# Mutations in a minibinder against a YCII-related domain-containing protein

Target, a YCII-related domain-containing protein: MRFMMLMIPLGYESAPPDVQLDPERVAAMMRYNEALKDAGVLITLEGLHPPSMGARVSFAGGKPVVTDGPFAEAKEVLGGYWMIEVASRNEAIAWAKQCPASENEIIEIRQVQEMADFSEEVQQAAAGFSELPHAGRA

Starting minibinder: MKNLKYKIMQLFKKMVLDKNGKYKDKESVEKAQEKVFEEYVPKKGYSPNDVLIILNVIADVYEEEDKKLYEDFKEVLGEWEDYYEELEKLR

All structures and binding outcomes described here were computed rather than measured.

## Round 1: p.Asn56Tyr and p.Val57Met

Together, p.Asn56Tyr and p.Val57Met were predicted to impair binding severely relative to the starting design, which remained the baseline. In the binder's third helix, Asn56 had rested against target Gln98, and Val57 against target Ala94 and Trp95. The variant could not be placed reliably, so crowding by the larger side chains was only a possible explanation.

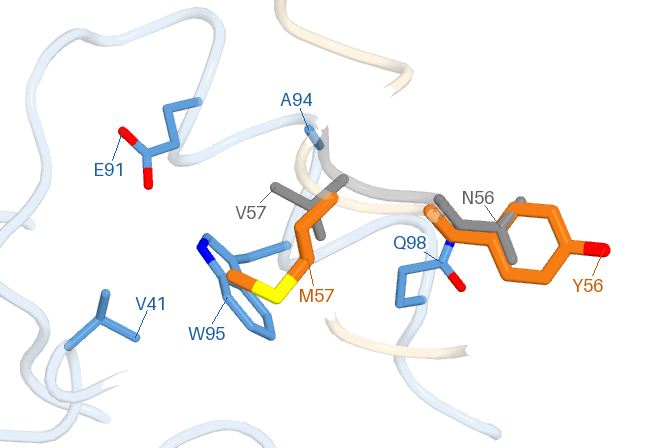
p.Asn56Tyr and p.Val57Met overlaid on the baseline pose (old side chains gray, new orange), with target Val41, Glu91, Ala94, Trp95 and Gln98 in blue. Each close-up shows one of several predicted models, with close polar atoms joined by dashes; a bond that most other predictions lack is treated as absent in the text.

## Round 2: p.Val57Leu

On its own, p.Val57Leu greatly impaired predicted binding and was discarded. Valine's fit against target Ala94 and Trp95 gave way to an uncertain binding mode. Because leucine is also hydrophobic but reaches farther, the result suggested limited room at this site.

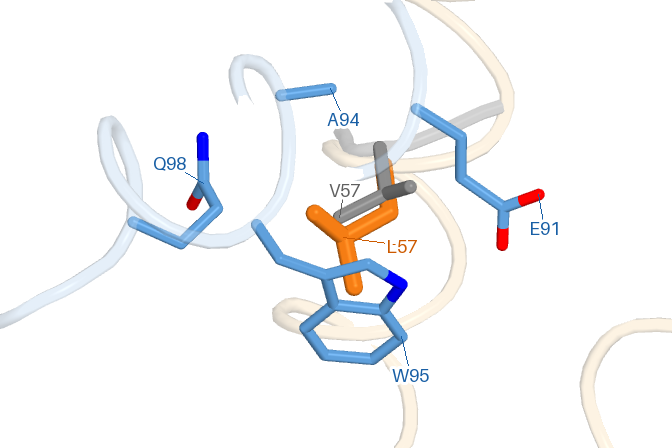
p.Val57Leu overlaid on the baseline pose, beside target Glu91, Ala94, Trp95 and Gln98.

## Round 3: p.Leu4Asp and p.Asn49Asp

The pair p.Leu4Asp and p.Asn49Asp was predicted to impair binding sharply, and the baseline stood. Leu4, in the binder's first helix, had contacted target Asp38 through packing and a backbone hydrogen bond, while binder Asn49 had grazed target Arg31. No dependable complex emerged. Repulsion between the new Asp4 and target Asp38 was plausible, although neither mutation was tested alone.

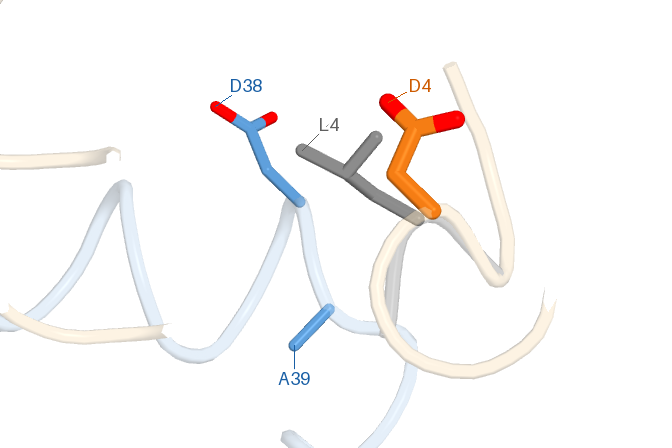
p.Leu4Asp beside target Asp38 and Ala39.

## Round 4: p.Lys5Tyr

The mutation p.Lys5Tyr was predicted to improve binding greatly and entered the baseline. In the first helix, lysine had touched target Ala39 and formed a salt bridge with target Glu91. Tyrosine hydrogen-bonded to that glutamate instead and extended the packing to target Val41 and Trp95. Binder residues 4 and 5 gained backbone hydrogen bonds with target Ala39, and binder Asn3 bonded to the backbone of target Gly40.

The ring probably filled a hydrophobic patch and settled the neighboring backbone, outweighing a lost salt bridge between binder Asp60 and target Lys97.

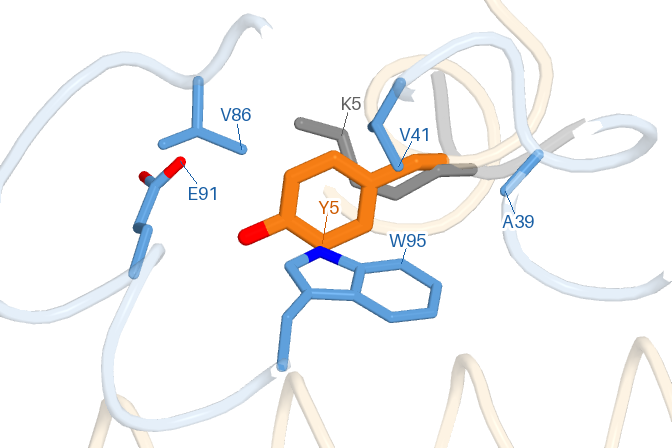
p.Lys5Tyr among target Ala39, Val41, Val86, Glu91 and Trp95.

## Round 5: p.Ile54Lys

Predicted binding was strongly impaired by p.Ile54Lys, which was not kept. Ile54, in the binder's third helix, had lain against target Ala39 and Trp95, whereas the variant had no well-defined placement. Burying a charge against these nonpolar side chains was probably costly.

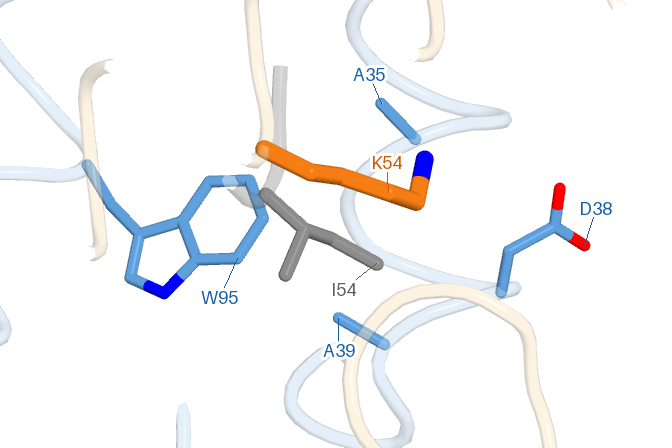
p.Ile54Lys near target Ala35, Asp38, Ala39 and Trp95.

## Round 6: p.Asn3Val and p.Tyr5Trp

Combining p.Asn3Val with p.Tyr5Trp markedly impaired modelled binding, leaving the baseline in place. Valine, in the binder's N-terminal loop, lost the hydrogen bond to the backbone of target Gly40. Tryptophan reproduced tyrosine's contacts, but binder Ile53 and Ile54 lost their packing against target Trp95. The missing bond, a shift caused by the larger ring, or both could have been responsible.

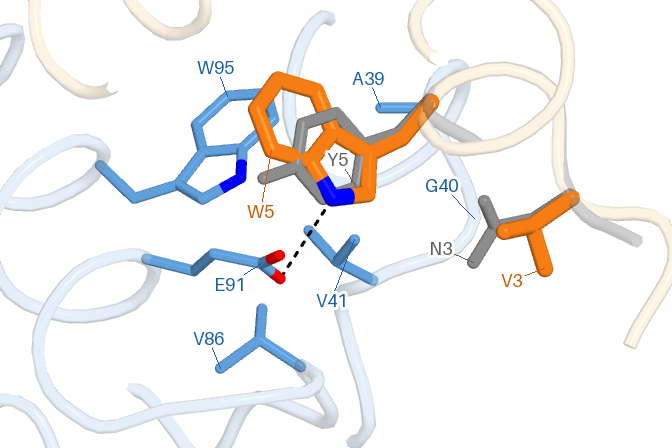
p.Asn3Val and p.Tyr5Trp with target Ala39, Gly40, Val41, Glu91 and Trp95.

## Round 7: p.Asp50Glu and p.Ile54Ser

With p.Asp50Glu and p.Ile54Ser, predicted binding was essentially unchanged, and neither was retained. In the third helix, glutamate preserved the negative charge near target Asp38, while serine only brushed target Ala39 and Trp95. New hydrogen bonds from binder Leu4 and Tyr6 to the target backbone may have offset the reduced packing.

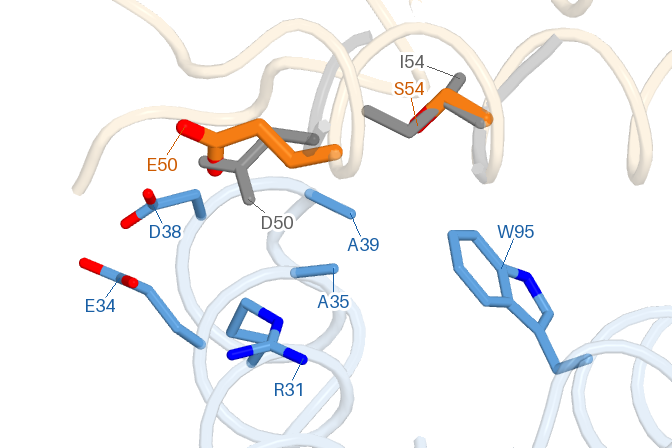
p.Asp50Glu and p.Ile54Ser facing target Ala35, Asp38, Ala39 and Trp95.

## Round 8: p.Asn56Glu and p.Val57Met

The mutations p.Asn56Glu and p.Val57Met were predicted to impair binding heavily and were dropped. The original residues had covered target Ala94, Trp95 and Gln98, but their replacements yielded no trustworthy arrangement. This again fitted a size limit at binder position 57, though the glutamate may have contributed.

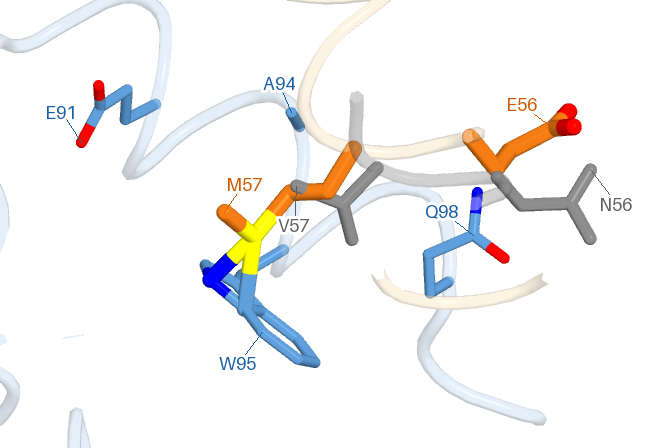
p.Asn56Glu and p.Val57Met near target Glu91, Ala94, Trp95 and Gln98.

## Round 9: p.Met1Phe and p.Tyr5Gln

Introducing p.Met1Phe and p.Tyr5Gln greatly impaired computed binding, so the baseline held. Phenylalanine did not maintain the terminal methionine's contacts with target Glu85 and Val86. Glutamine hydrogen-bonded to target Glu91 and Trp95 but lacked the ring's packing, and binder Tyr6 lost its bonds to target Ala87 and Glu91. Polar contacts appeared a poor substitute for aromatic packing, although the two mutations were not separated.

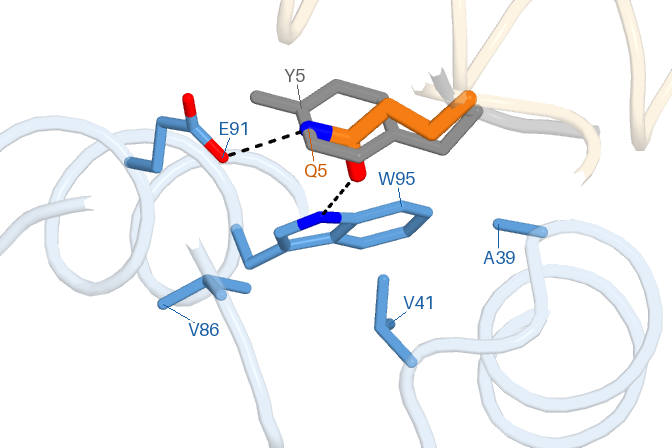
p.Tyr5Gln among target Ala39, Val41, Val86, Glu91 and Trp95.

## Round 10: p.Asp50Tyr and p.Asn56Leu

The combination of p.Asp50Tyr and p.Asn56Leu was predicted to impair binding severely and was set aside. Tyrosine removed a like-charge pairing with target Asp38 and hydrogen-bonded to target Glu34, while leucine stayed against target Gln98. Binder Asn3 and Tyr6 lost some packing, but the contacts did not readily explain so large an effect.

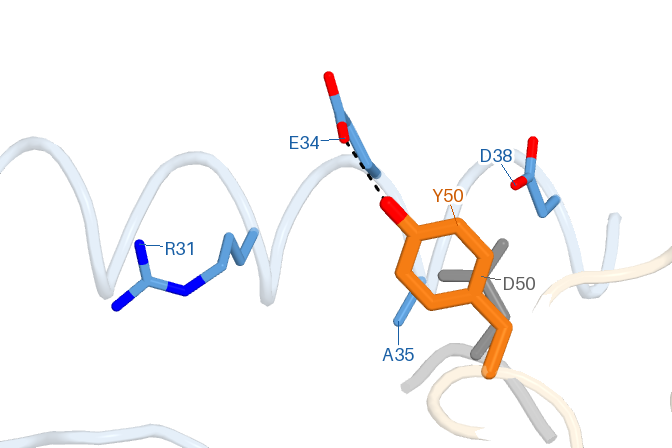
p.Asp50Tyr beside target Arg31, Glu34, Ala35 and Asp38.

## Round 11: p.Asp60Asn and p.Val61Thr

Predicted binding improved with p.Asp60Asn and p.Val61Thr, and both joined the baseline. In the third helix, residue 60 exchanged a hydrogen bond to target Gln98 for one to the backbone of target Ala94, and added packing against target Lys97. Threonine kept valine's contacts with target Asn90 and Glu91. Unlike aspartate, asparagine can donate a hydrogen bond to a backbone carbonyl, a possible reason for a gain that could be assigned only to the pair.

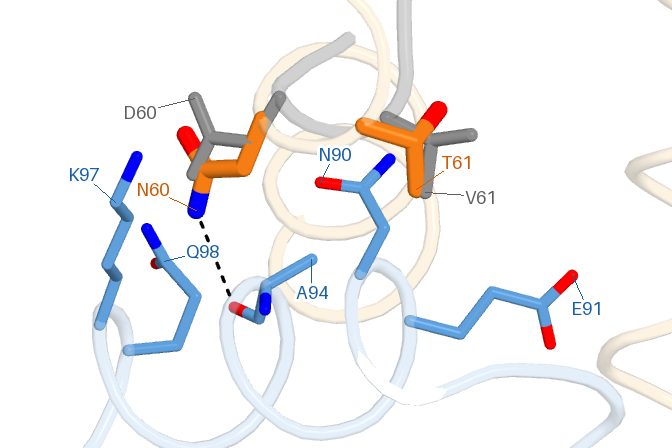
p.Asp60Asn and p.Val61Thr with target Asn90, Glu91, Ala94, Lys97 and Gln98.

## Round 12: p.Tyr5Lys and p.Glu63Phe

Pairing p.Tyr5Lys with p.Glu63Phe was predicted to impair binding sharply, and neither was carried forward. Lysine restored the salt bridge to target Glu91 but lost contact with target Trp95, and the backbone hydrogen bonds to target Ala39 disappeared. Phenylalanine, in the third helix, gave up a salt bridge to target Lys97 without finding a stable partner. The result agreed with the preference for tyrosine in round 4.

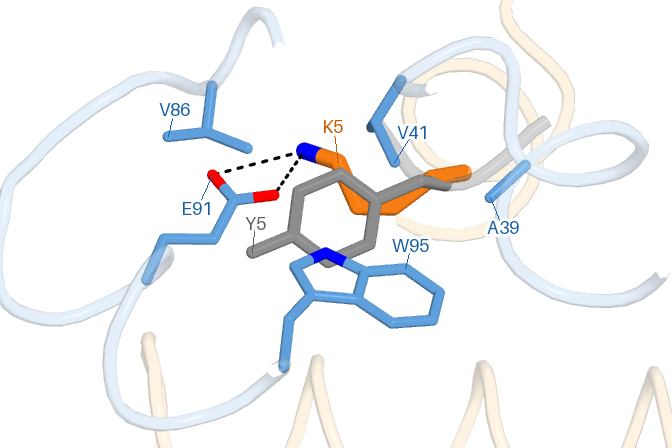
p.Tyr5Lys among target Ala39, Val41, Val86, Glu91 and Trp95.

## Round 13: p.Leu4Val and p.Met9Glu

The mutations p.Leu4Val and p.Met9Glu made little difference to predicted binding and were not adopted. Valine preserved leucine's packing and backbone bond with target Ala39. Glutamate placed a negative charge near target Glu91, which methionine had only skimmed, and binder Tyr5 lost some packing and its bond to that residue. The contacts did not explain why these changes were tolerated.

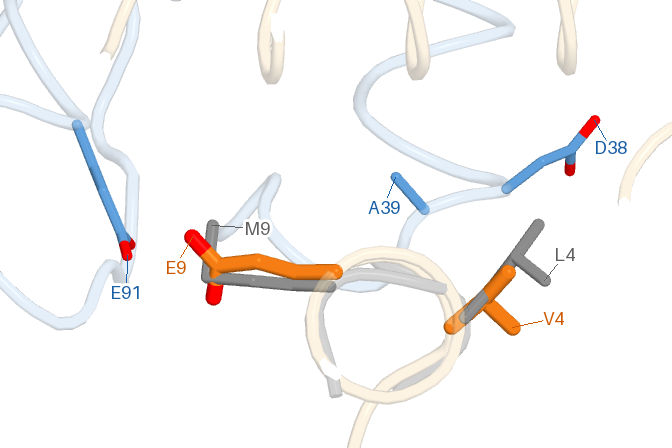
p.Leu4Val and p.Met9Glu near target Asp38, Ala39 and Glu91.

## Round 14: p.Asp50Ser and p.Glu63Tyr

Modelled binding stayed about level after p.Asp50Ser and p.Glu63Tyr, so the baseline was unchanged. Serine replaced the like-charge pairing with target Asp38 by a hydrogen bond, whereas tyrosine reduced the salt bridge with target Lys97 to a glancing contact. A gain and a loss may have cancelled.

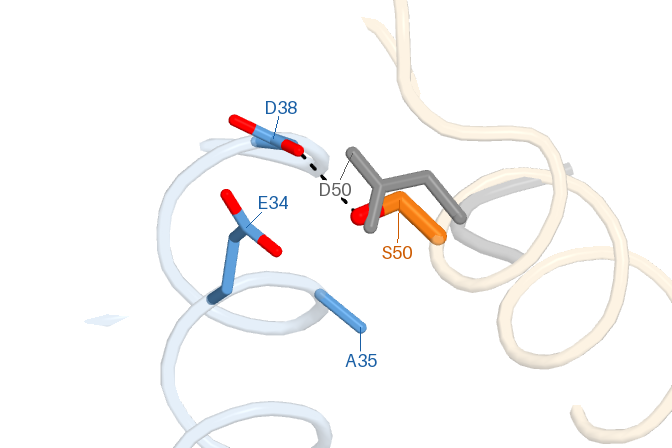
p.Asp50Ser beside target Glu34, Ala35 and Asp38.

## Round 15: p.Tyr5Ala and p.Lys74Leu

Together, p.Tyr5Ala and p.Lys74Leu were predicted to impair binding greatly and were rejected. Alanine kept the backbone bond to target Ala39 but none of tyrosine's side-chain contacts, and binder Asn3 lost its bond to target Gly40. Lys74, in the binder's fourth helix, had scarcely reached target Gln98, and leucine made no lasting contact. Removal of the ring therefore seemed the likelier cause.

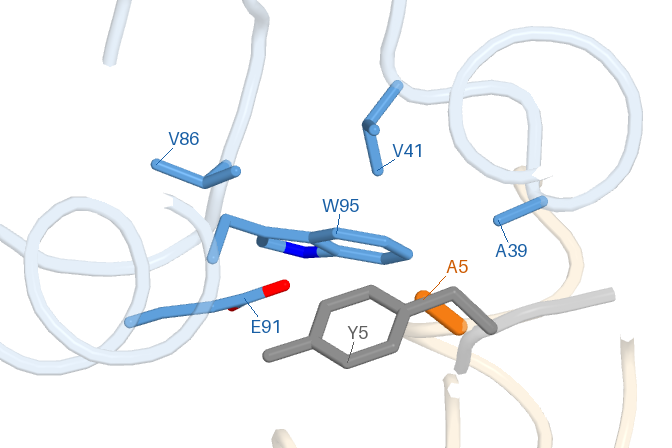
p.Tyr5Ala among target Ala39, Val41, Val86, Glu91 and Trp95.

## Round 16: p.Asp50Ser and p.Asn56Phe

The pair p.Asp50Ser and p.Asn56Phe was predicted to improve binding and became part of the baseline. Serine again hydrogen-bonded to target Asp38, presumably relieving repulsion, and phenylalanine took over asparagine's packing against target Gln98 with a broader surface. Binder Leu4 also gained contact with target Asp38. Relative to round 14, the benefit could have reflected the added ring, the serine acting with binder Glu63 intact, or both.

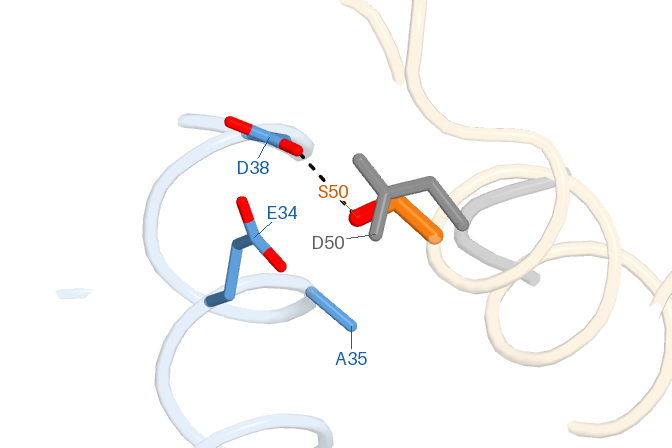
p.Asp50Ser facing target Glu34, Ala35 and Asp38.

## Round 17: p.Glu63Asp

The mutation p.Glu63Asp had no appreciable effect on predicted binding and was not kept. The shorter acid still formed the salt bridge to target Lys97, suggesting that charge mattered more than length here. Binder Tyr5 lost some contacts without an evident penalty.

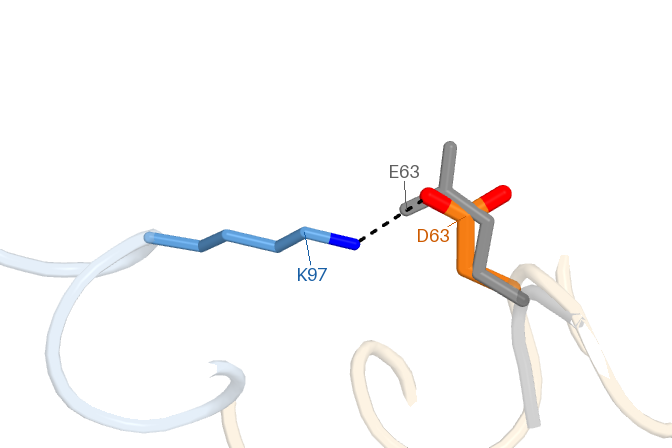
p.Glu63Asp beside target Lys97.

## Round 18: p.Phe56Asn and p.Asn60Asp

The reversions p.Phe56Asn and p.Asn60Asp were predicted to impair binding, and the baseline stood. Residue 56 still touched target Gln98, but aspartate lost the hydrogen bonds to target Ala94 and Gln98 and the packing against target Lys97. Binder Thr61 also lost its bond to target Asn90. This supported binder Phe56 and Asn60 jointly, without separating their contributions.

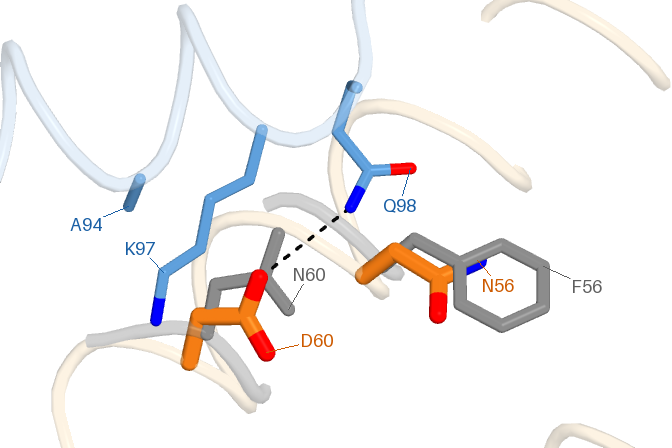
p.Phe56Asn and p.Asn60Asp with target Ala94, Lys97 and Gln98.

## Round 19: p.Ser50Tyr

Computed binding was impaired by p.Ser50Tyr, so serine was retained. Tyrosine spread its packing to target Arg31 and Glu34 but forfeited the hydrogen bond to target Asp38, and binder Asn49 lost contact with target Arg31. As round 10 had hinted, a bulky ring seemed poorly suited to this position despite its wider contact.

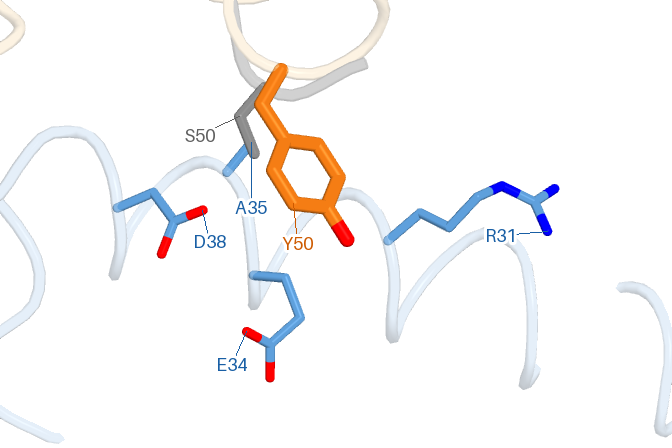
p.Ser50Tyr beside target Arg31, Glu34, Ala35 and Asp38.

## Final design

The best design came from round 16 and carried p.Lys5Tyr, p.Asp50Ser, p.Asn56Phe, p.Asp60Asn and p.Val61Thr. Together, these were predicted to improve binding greatly over the starting design, and the interface was modelled with confidence.

Final sequence: MKNLYYKIMQLFKKMVLDKNGKYKDKESVEKAQEKVFEEYVPKKGYSPNSVLIILFVIANTYEEEDKKLYEDFKEVLGEWEDYYEELEKLR

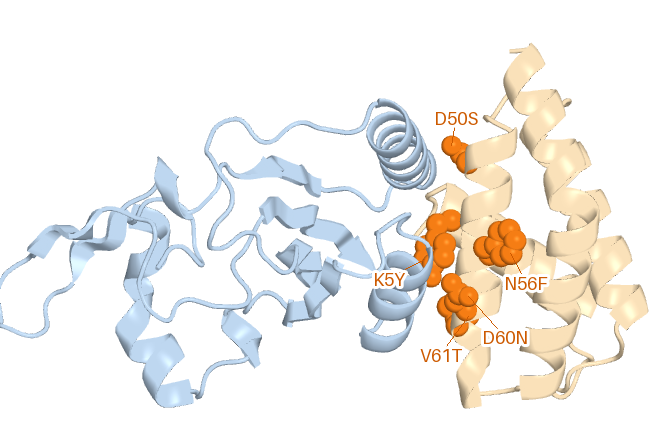
The final complex, with the target in pale blue, the binder in pale orange and side chains differing from the start as orange spheres.

## What the predictions favored

The binder's N-terminal segment and third helix carried the interface. The clearest preference was for tyrosine at binder position 5, packed against target Ala39, Val41 and Trp95 and hydrogen-bonded to target Glu91, with binder Asn3, Leu4 and Tyr6 bonding to the target backbone nearby. Lysine there was strongly disfavored, as were variants with alanine, glutamine or tryptophan, although each of those three carried a second mutation.

Along the third helix, the predictions favored a compact valine at 57 against target Ala94 and Trp95, and an uncharged residue at 54. Mostly paired mutations supported a small hydrogen-bond donor at 50 facing target Asp38, phenylalanine at 56 against target Gln98, and asparagine at 60 with threonine at 61 near target Ala94 and Glu91. Either acid served at 63, opposite target Lys97.

The predictions argued against a longer side chain at binder position 57, lysine at 54, tyrosine at 50 and, less certainly, aspartate at 4 beside target Asp38.